The starting design is a helical minibinder of 93 residues, set against a DUF2508 family protein from an unclassified Rhizobium.

Target sequence: MNDRSQQAFRPIKRTKNQRSQKKDLRFAETRVDKITQQLACQMAVIGEHRVNCFSAQSDNALLARIYDRRRRAMDYLLRIQAFR

Starting binder sequence: SPLEEAKEDFMQAAMENGVDVDEAREMFEALLRIKRRDPRAGRRAARALRRYARGRMSAEEFLEVIYEILRKYDGRLAEIAREALEALRRASQ

In silico complex, binder last:
Amino acid sequence: MNDRSQQAFRPIKRTKNQRSQKKDLRFAETRVDKITQQLACQMAVIGEHRVNCFSAQSDNALLARIYDRRRRAMDYLLRIQAFR
Amino acid sequence: SPLEEAKEDFMQAAMENGVDVDEAREMFEALLRIKRRDPRAGRRAARALRRYARGRMSAEEFLEVIYEILRKYDGRLAEIAREALEALRRASQ
């Protein structure tokens, strides 16, 4: 194991199995889509609160966290696409 | 569903640090089994994920927590976490 070191870390799963690479890509794509839907839902919640003349710091904090989760998911997706 | 969201958040955290999708899924499933027998370990893993996702815990700290929990129950998955941790430490040099 140690002599098969960093670039051969898990060679069967990383270098020889394109099915595993495709599974990683599909997960990354699906996650971006799901978080994008969560973002749209939170924007709708904020819109409903605004119509009722209500504004909460928790709404904005949650929105910020959803944006950050989406950014990280996008960053990962772009990284694995670049390795192709 | 709260459980599915936790699973996907965990998998993303592990995958962005060098674990593939199948390994990340196996780790999460193992952590669920561990939580049933050791609720304190389950809470520790959940807190680490939450802190990591919010930027209050480093990737190194997160992987250390996951490794320490897994090493008591699943040596193979613990080794995967340790290898990811070592790769992260080298990239930090």

The structures and outcomes described here are all computed, and none rests on a binding measurement.

The binder lays its first helix across a mostly helical, strongly basic face of the target. Binder Glu8 forms a salt bridge with target Lys34, and binder Asp9 pairs with target Arg31 and Arg69. Further along that helix, Met11, Gln12, Met15 and Glu16 cover a patch that includes the target's aromatic Phe27 and Tyr76. The following loop and second helix reach target Lys13, Arg14, Lys23 and Asp24, while the third helix sits by target Arg65 and Arg72.

Each variant edits the binder and is compared with the baseline, the best design up to that point.

## Variant 1: V21K

V21K seems, in the prediction, to hurt binding badly. Binder Val21, in the second helix, rests against target Lys23, Asp24 and Phe27 and makes a backbone hydrogen bond to Asp24. With lysine there, no reliable bound arrangement emerges. Lysine might in principle pair with Asp24, but it also brings positive charge next to Lys23 and removes a compact hydrophobic neighbor from Phe27. Those costs probably dominate, and the starting design remains the baseline.

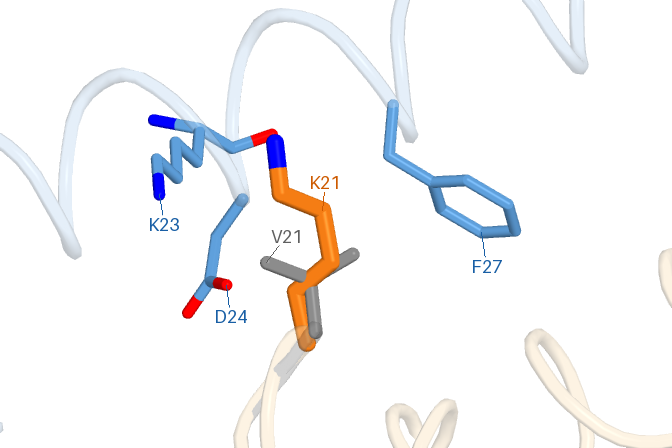
V21K laid onto the earlier pose beside target Lys23, Asp24 and Phe27, with the old side chain gray, the new one orange and target residues blue. In every panel, a dashed line is a polar contact in that particular model; the text follows the consensus of the predictions, so the two can differ.

## Variant 2: E16D

The E16D variant is predicted to bind the target far less strongly than the baseline. Binder Glu16, in the first helix, lies against target Tyr76 and has a backbone hydrogen bond with target Arg79. The aspartate variant has no dependable placement on the target. Aspartate keeps the charge but is one methylene shorter and less favorable in a helix, so charge alone appears insufficient here. The edit is dropped.

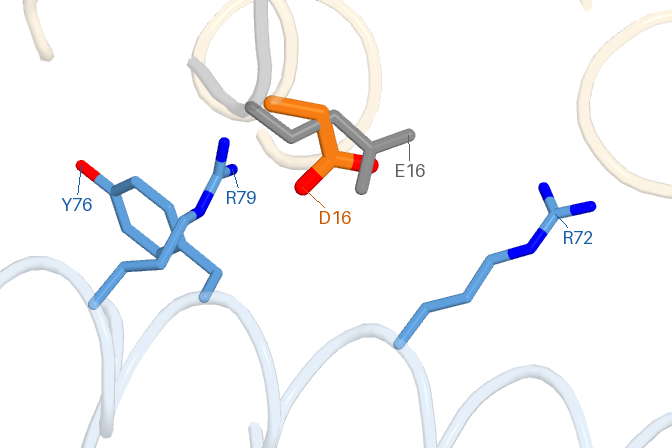
E16D laid onto the earlier pose, with target Arg72, Tyr76 and Arg79.

## Variant 3: M15W

For the modelled complex, M15W is a strongly affinity-reducing change. Binder Met15 sits in the middle of the interface, nestled among target Asp24, Phe27 and Tyr76. With tryptophan, the way the binder docks becomes uncertain. Methionine is slim and flexible enough to adapt to the space between aromatic rings, whereas a broad, rigid indole likely needs more room than this site offers. Met15 stays.

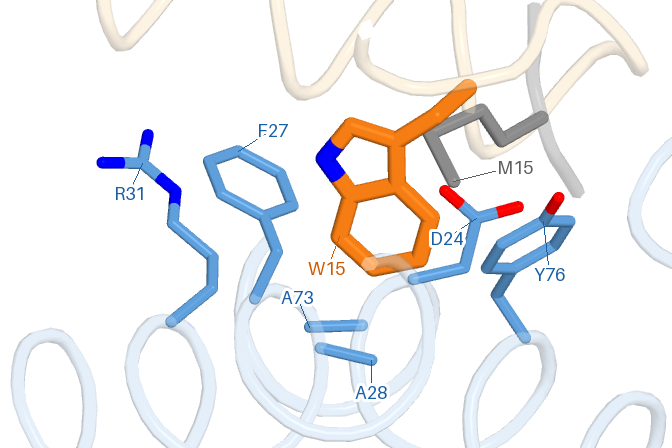
M15W among target Asp24, Phe27, Ala28, Arg31, Ala73 and Tyr76.

## Variant 4: Q12R

Carrying Q12R, the binder is expected to form a much weaker interaction than the baseline does. Binder Gln12, one helical turn before Met15, hydrogen-bonds to target Arg31 and leans on both Arg31 and Tyr76. The arginine variant finds no convincing binding position. Glutamine's amide can accept a hydrogen bond from an arginine, but another arginine offers only donors and a like charge. Repulsion and extra bulk are plausible causes, and the edit is discarded.

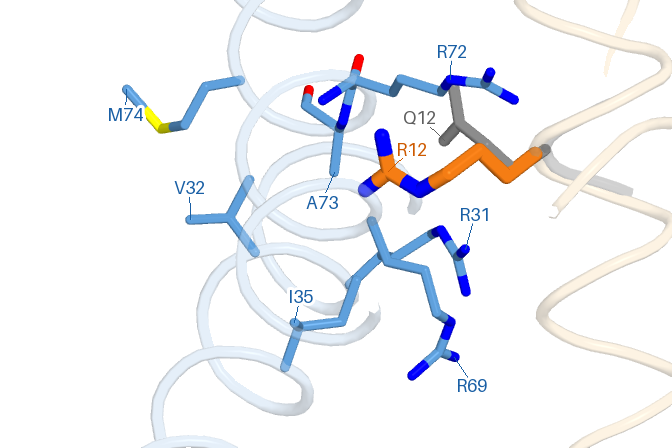
Q12R laid onto the earlier pose, with target residues including Arg31, Arg69 and Arg72.

## Variant 5: V19I

The prediction for V19I is essentially unaltered binding. Binder Val19, in the loop after the first helix, only grazes target Arg14, and isoleucine makes no lasting contact. Elsewhere, binder Glu8 stops packing against target Lys34, and binder Ala53 loses its backbone hydrogen bond to target Arg72. Neither loss seems costly, and the extra methylene apparently finds nothing useful to touch. The baseline is unchanged.

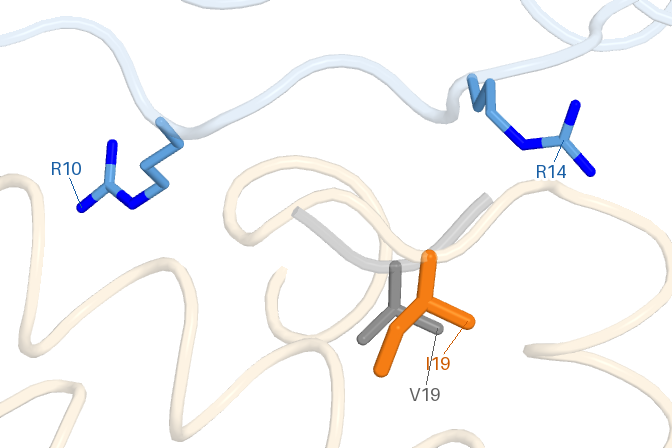
V19I near target Arg10 and Arg14.

## Variant 6: D74H

Owing to D74H, the complex is predicted to strengthen. Binder position 74 lies in the loop before the fifth helix, and neither aspartate nor histidine holds a contact with the target. The binder shifts its pose and gives up the same Glu8 packing and Ala53 hydrogen bond as in the previous variant. The contacts do not explain the gain, though an indirect effect through the loop is possible. D74H becomes the baseline.

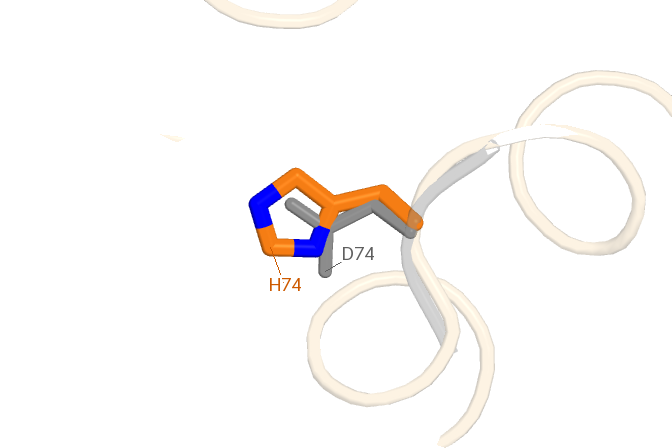
D74H, with the old binder laid onto the new pose and no target residue close enough to draw.

## Variant 7: G18A/A59F

Together, G18A/A59F seem to do severe harm to predicted binding. In the baseline, binder Gly18 sits in the loop after the first helix and brushes target Pro11 and Ile12, while binder Ala59, in the fourth helix, is out of contact. The variant cannot be placed with confidence. Alanine could strain a turn that suits glycine, or phenylalanine could crowd the binder's own helices. Neither edit is tested alone, so the cause stays open, and both are dropped.

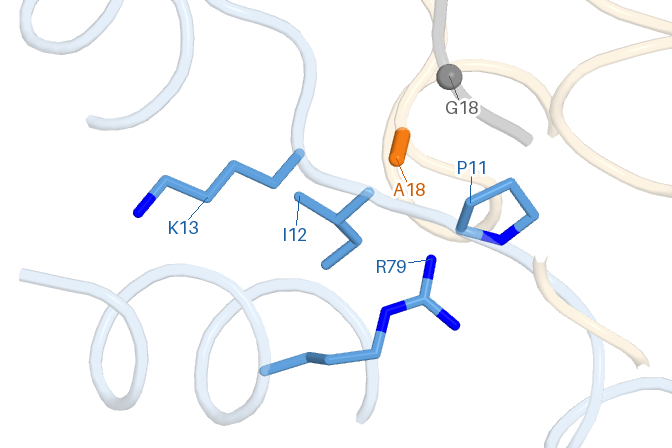
G18A laid onto the earlier pose, with target Pro11, Ile12, Lys13 and Arg79.

## Variant 8: M15W/L88V

The M15W/L88V variant is computed to bind far less strongly than the baseline. Binder Met15 still rests on target Asp24, Phe27 and Tyr76 in the baseline, and binder Leu88, in the fifth helix, only skims target Pro11. After the edits, there is no trustworthy docked structure. M15W alone had a similar effect on the starting design, so it may be enough to account for this result, which says little about Val88. Neither edit is kept.

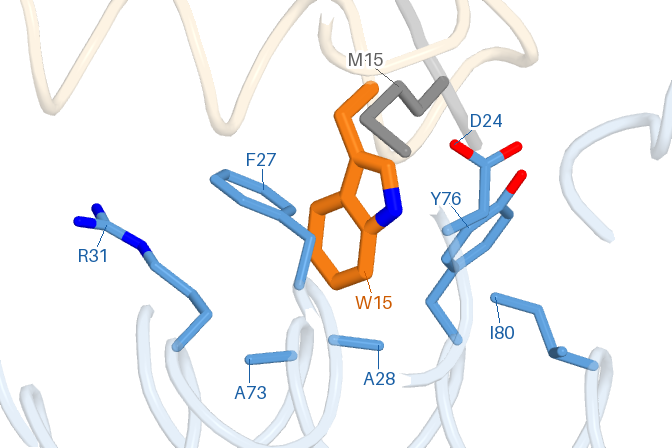
M15W with surrounding target residues, including Phe27, Arg31, Tyr76 and Ile80.

## Variant 9: M15V/Y52I

In the modelled complex, M15V/Y52I reduces affinity sharply. Besides replacing binder Met15, it removes binder Tyr52, a third-helix residue that in this baseline both lies against target Arg72 and hydrogen-bonds to it. No well-defined pose remains. Valine is short and branched, and may not reach Phe27 and Tyr76 as methionine does. Isoleucine lacks tyrosine's hydroxyl and flat ring, both good partners for arginine. Either loss could be responsible, and the baseline stands.

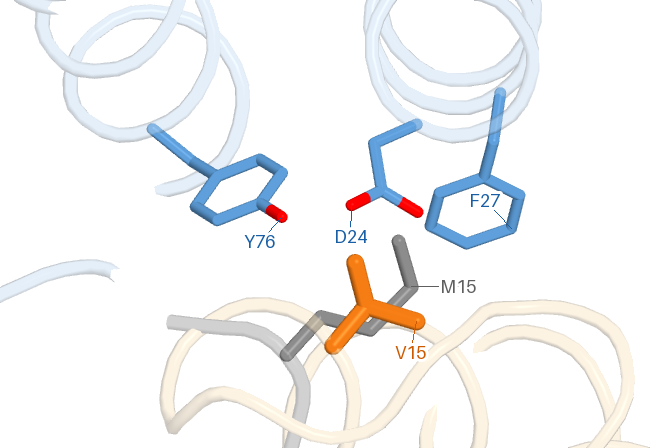
M15V beside target Asp24, Phe27 and Tyr76.

## Variant 10: V21Y/G75P

Carrying V21Y/G75P, the binder forms a predicted interaction that is stronger than the baseline's. Binder Tyr21 keeps what valine had, packing against target Lys23 and Phe27 with a backbone hydrogen bond to Asp24. Position 75, at the start of the binder's fifth helix, makes no steady target contact as glycine or proline. The pose shifts: binder Asp20 now hydrogen-bonds to target Ser20, binder Asp22 settles against target Lys23, and binder Ala53 regains its backbone bond to target Arg72.

An uncharged aromatic ring could suit both Phe27 and the hydrocarbon stem of Lys23, which would also fit the poor result with lysine at position 21. Proline, for its part, may stiffen the start of its helix. The credit cannot be divided, and both edits join D74H in the new baseline.

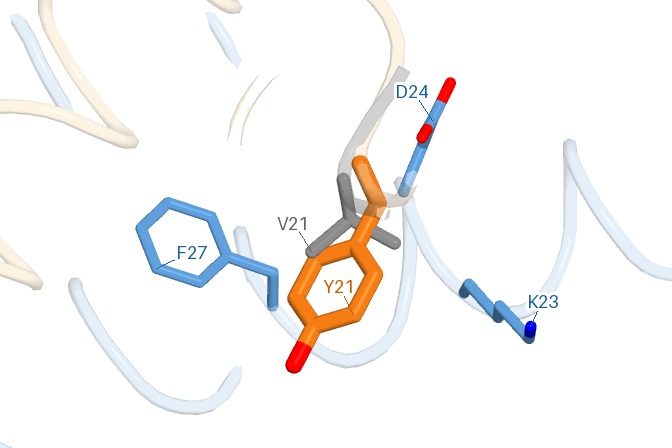
V21Y beside target Lys23, Asp24 and Phe27.

## Variant 11: E8A

For E8A, the prediction is heavily impaired binding. Binder Glu8 forms a salt bridge with target Lys34 at one end of the first helix's contact strip. Alanine has neither the charge nor the reach for this, and the variant lacks a credible bound position. Since Glu8's packing against Lys34 was lost earlier without evident harm, the charge pairing is probably what matters. Glu8 is retained.

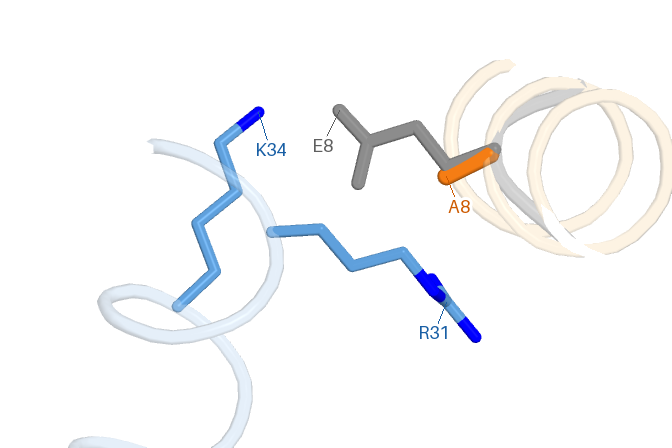
E8A laid onto the earlier pose, with target Arg31 and Lys34.

## Variant 12: E16Q

Owing to E16Q, the modelled complex weakens greatly. In the baseline, binder Glu16 still has its packing on target Tyr76 and its backbone hydrogen bond with Arg79. Glutamine is almost the same size but neutral, and it leaves the docking unresolved. Read with E16D, this suggests that the position needs both glutamate's length and its negative charge, which is reasonable with target Arg72 and Arg79 nearby. The edit is not carried forward.

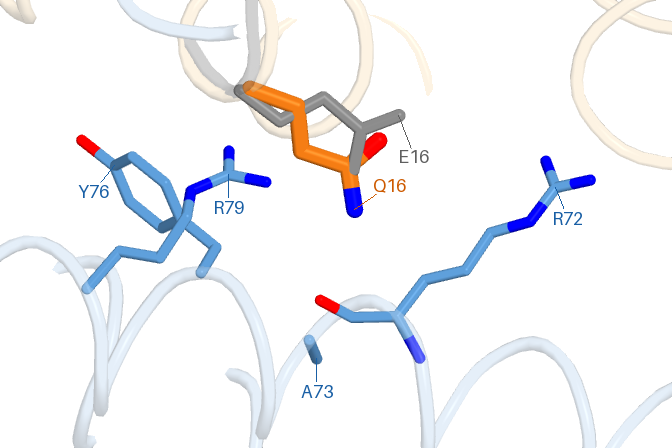
E16Q laid onto the earlier pose, with target Arg72, Ala73, Tyr76 and Arg79.

## Variant 13: A53D

A53D seems to help binding in the prediction. Binder Ala53, in the third helix, engages target Arg72 only through a backbone hydrogen bond. Aspartate forms a salt bridge with that arginine instead, and the pose adjusts. Placing a carboxylate where a positive side chain is already within reach is the likely source of the gain. A53D is added to the baseline.

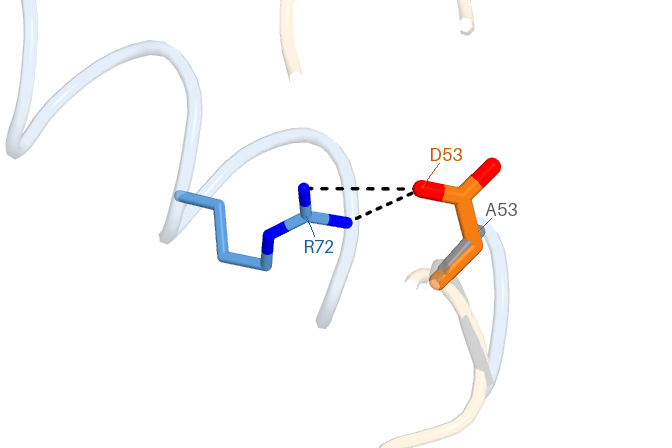
A53D beside target Arg72.

## Variant 14: R76E

The R76E variant is expected to bind about as strongly as the baseline. Binder Arg76 lies in the fifth helix and has no persistent contact with the target, nor does the glutamate that replaces it. Making the binder more negative might sound useful against so basic a partner, but the charge apparently needs to sit near a target side chain to count. The baseline keeps its arginine.

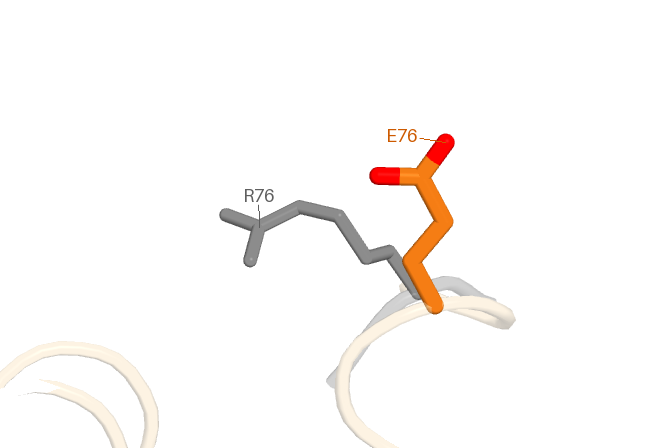
R76E, with no target residue close enough to draw.

## Variant 15: A30M

For the computed complex, A30M is an affinity-neutral change. Binder position 30, in the second helix, stays clear of the target as either alanine or methionine. The longer hydrophobic side chain seems to be tolerated but covers no target surface, and it is not adopted.

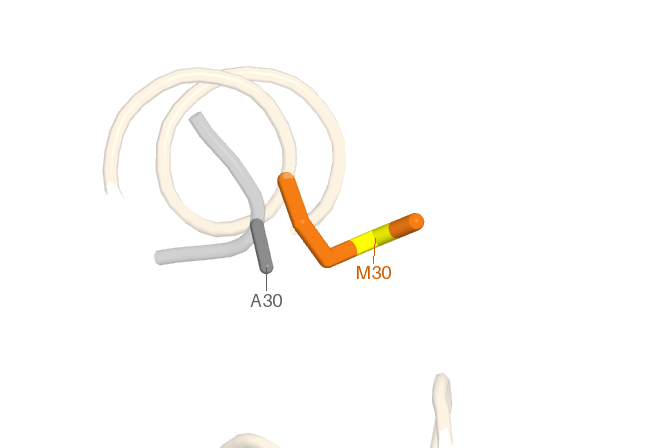
A30M, with no target residue near enough to show.

## Variant 16: M15W

Carrying M15W, the current binder forms a far weaker predicted interaction than the baseline. This time the tryptophan can be located. It keeps methionine's contacts with target Phe27 and Tyr76, leaves Asp24, and reaches Ala28, Arg31 and Ala73.

The binder moves as a result. Its Gln12 gains a hydrogen bond to the backbone of target Arg69, its Tyr21 packs against target Asp24, and its Glu16 trades packing on target Tyr76 for Arg72. Binder Asp22 no longer packs against target Lys23. The large ring appears to push the interface into a poorer fit, a reminder that touching more residues need not mean fitting better. Met15 stays.

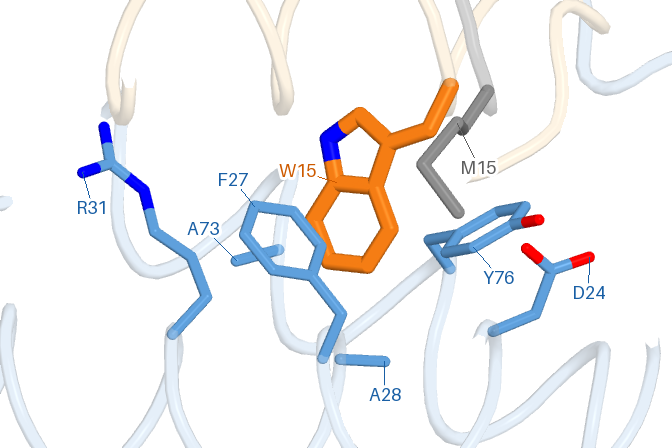
M15W with target Asp24, Phe27, Ala28, Arg31, Ala73 and Tyr76.

## Variant 17: E83R

Predicted binding with E83R is about unchanged. Binder Glu83, in the fifth helix, forms a salt bridge with target Arg14. Arginine makes no stable target contact, and the pose shifts. Unlike the bridge at Glu8, this one seems dispensable, perhaps because it is peripheral and binder Glu23 also pairs with Arg14 in the baseline. The edit is left out.

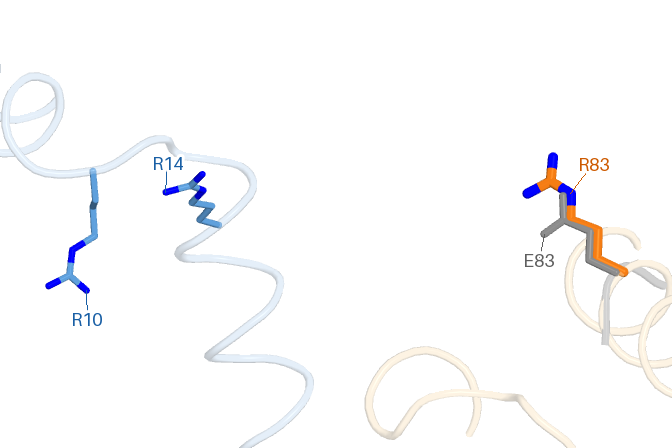
E83R near target Arg10 and Arg14.

## The best design

The best design is variant 13, which carries V21Y/A53D/D74H/G75P. It is predicted to bind far better than the starting design, and its interface is modelled with confidence.

Final binder sequence: SPLEEAKEDFMQAAMENGVDYDEAREMFEALLRIKRRDPRAGRRAARALRRYDRGRMSAEEFLEVIYEILRKYHPRLAEIAREALEALRRASQ

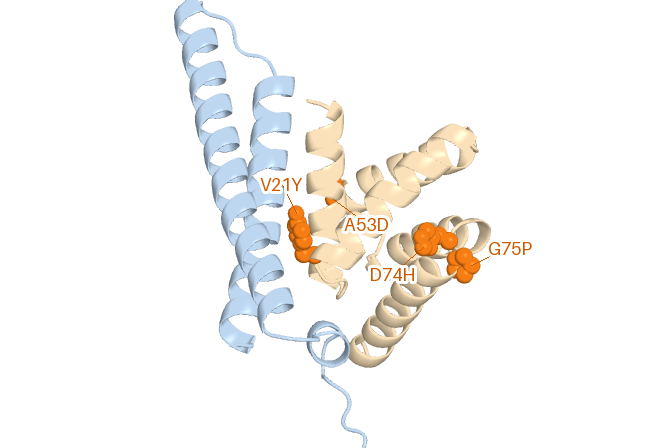
The whole final complex, with the target pale blue, the binder pale orange and the side chains that differ from the start as orange spheres.

## What this target wants

The predictions favor a binder whose first helix combines snug packing with well-placed acids. At its center, flexible Met15 fits against target Phe27 and Tyr76, and neutral Gln12 hydrogen-bonds to target Arg31. Binder Glu8 pairs with target Lys34, and binder Glu16 supplies both length and charge, packing on target Tyr76 and, in the final design, bridging to Arg72. Binder Asp9 and Met11 also make contacts but were never edited.

Around this core, the predictions favor aspartate at binder position 53, facing target Arg72, and an uncharged side chain that packs well at 21. Tyrosine there is supported only together with Pro75, and His74 helps for reasons the contacts leave unclear. The edits to avoid are positive charge at 12 or 21, tryptophan at 15, a shorter or neutral residue at 16, and loss of the acid at 8. Replacing Gly18 or Tyr52, or using valine at 15, calls for caution, though the evidence comes only from paired edits. The edits tried at 19, 30, 76 and 83 make little predicted difference, so acidic side chains appear most valuable where they meet a specific lysine or arginine along the main contact surface.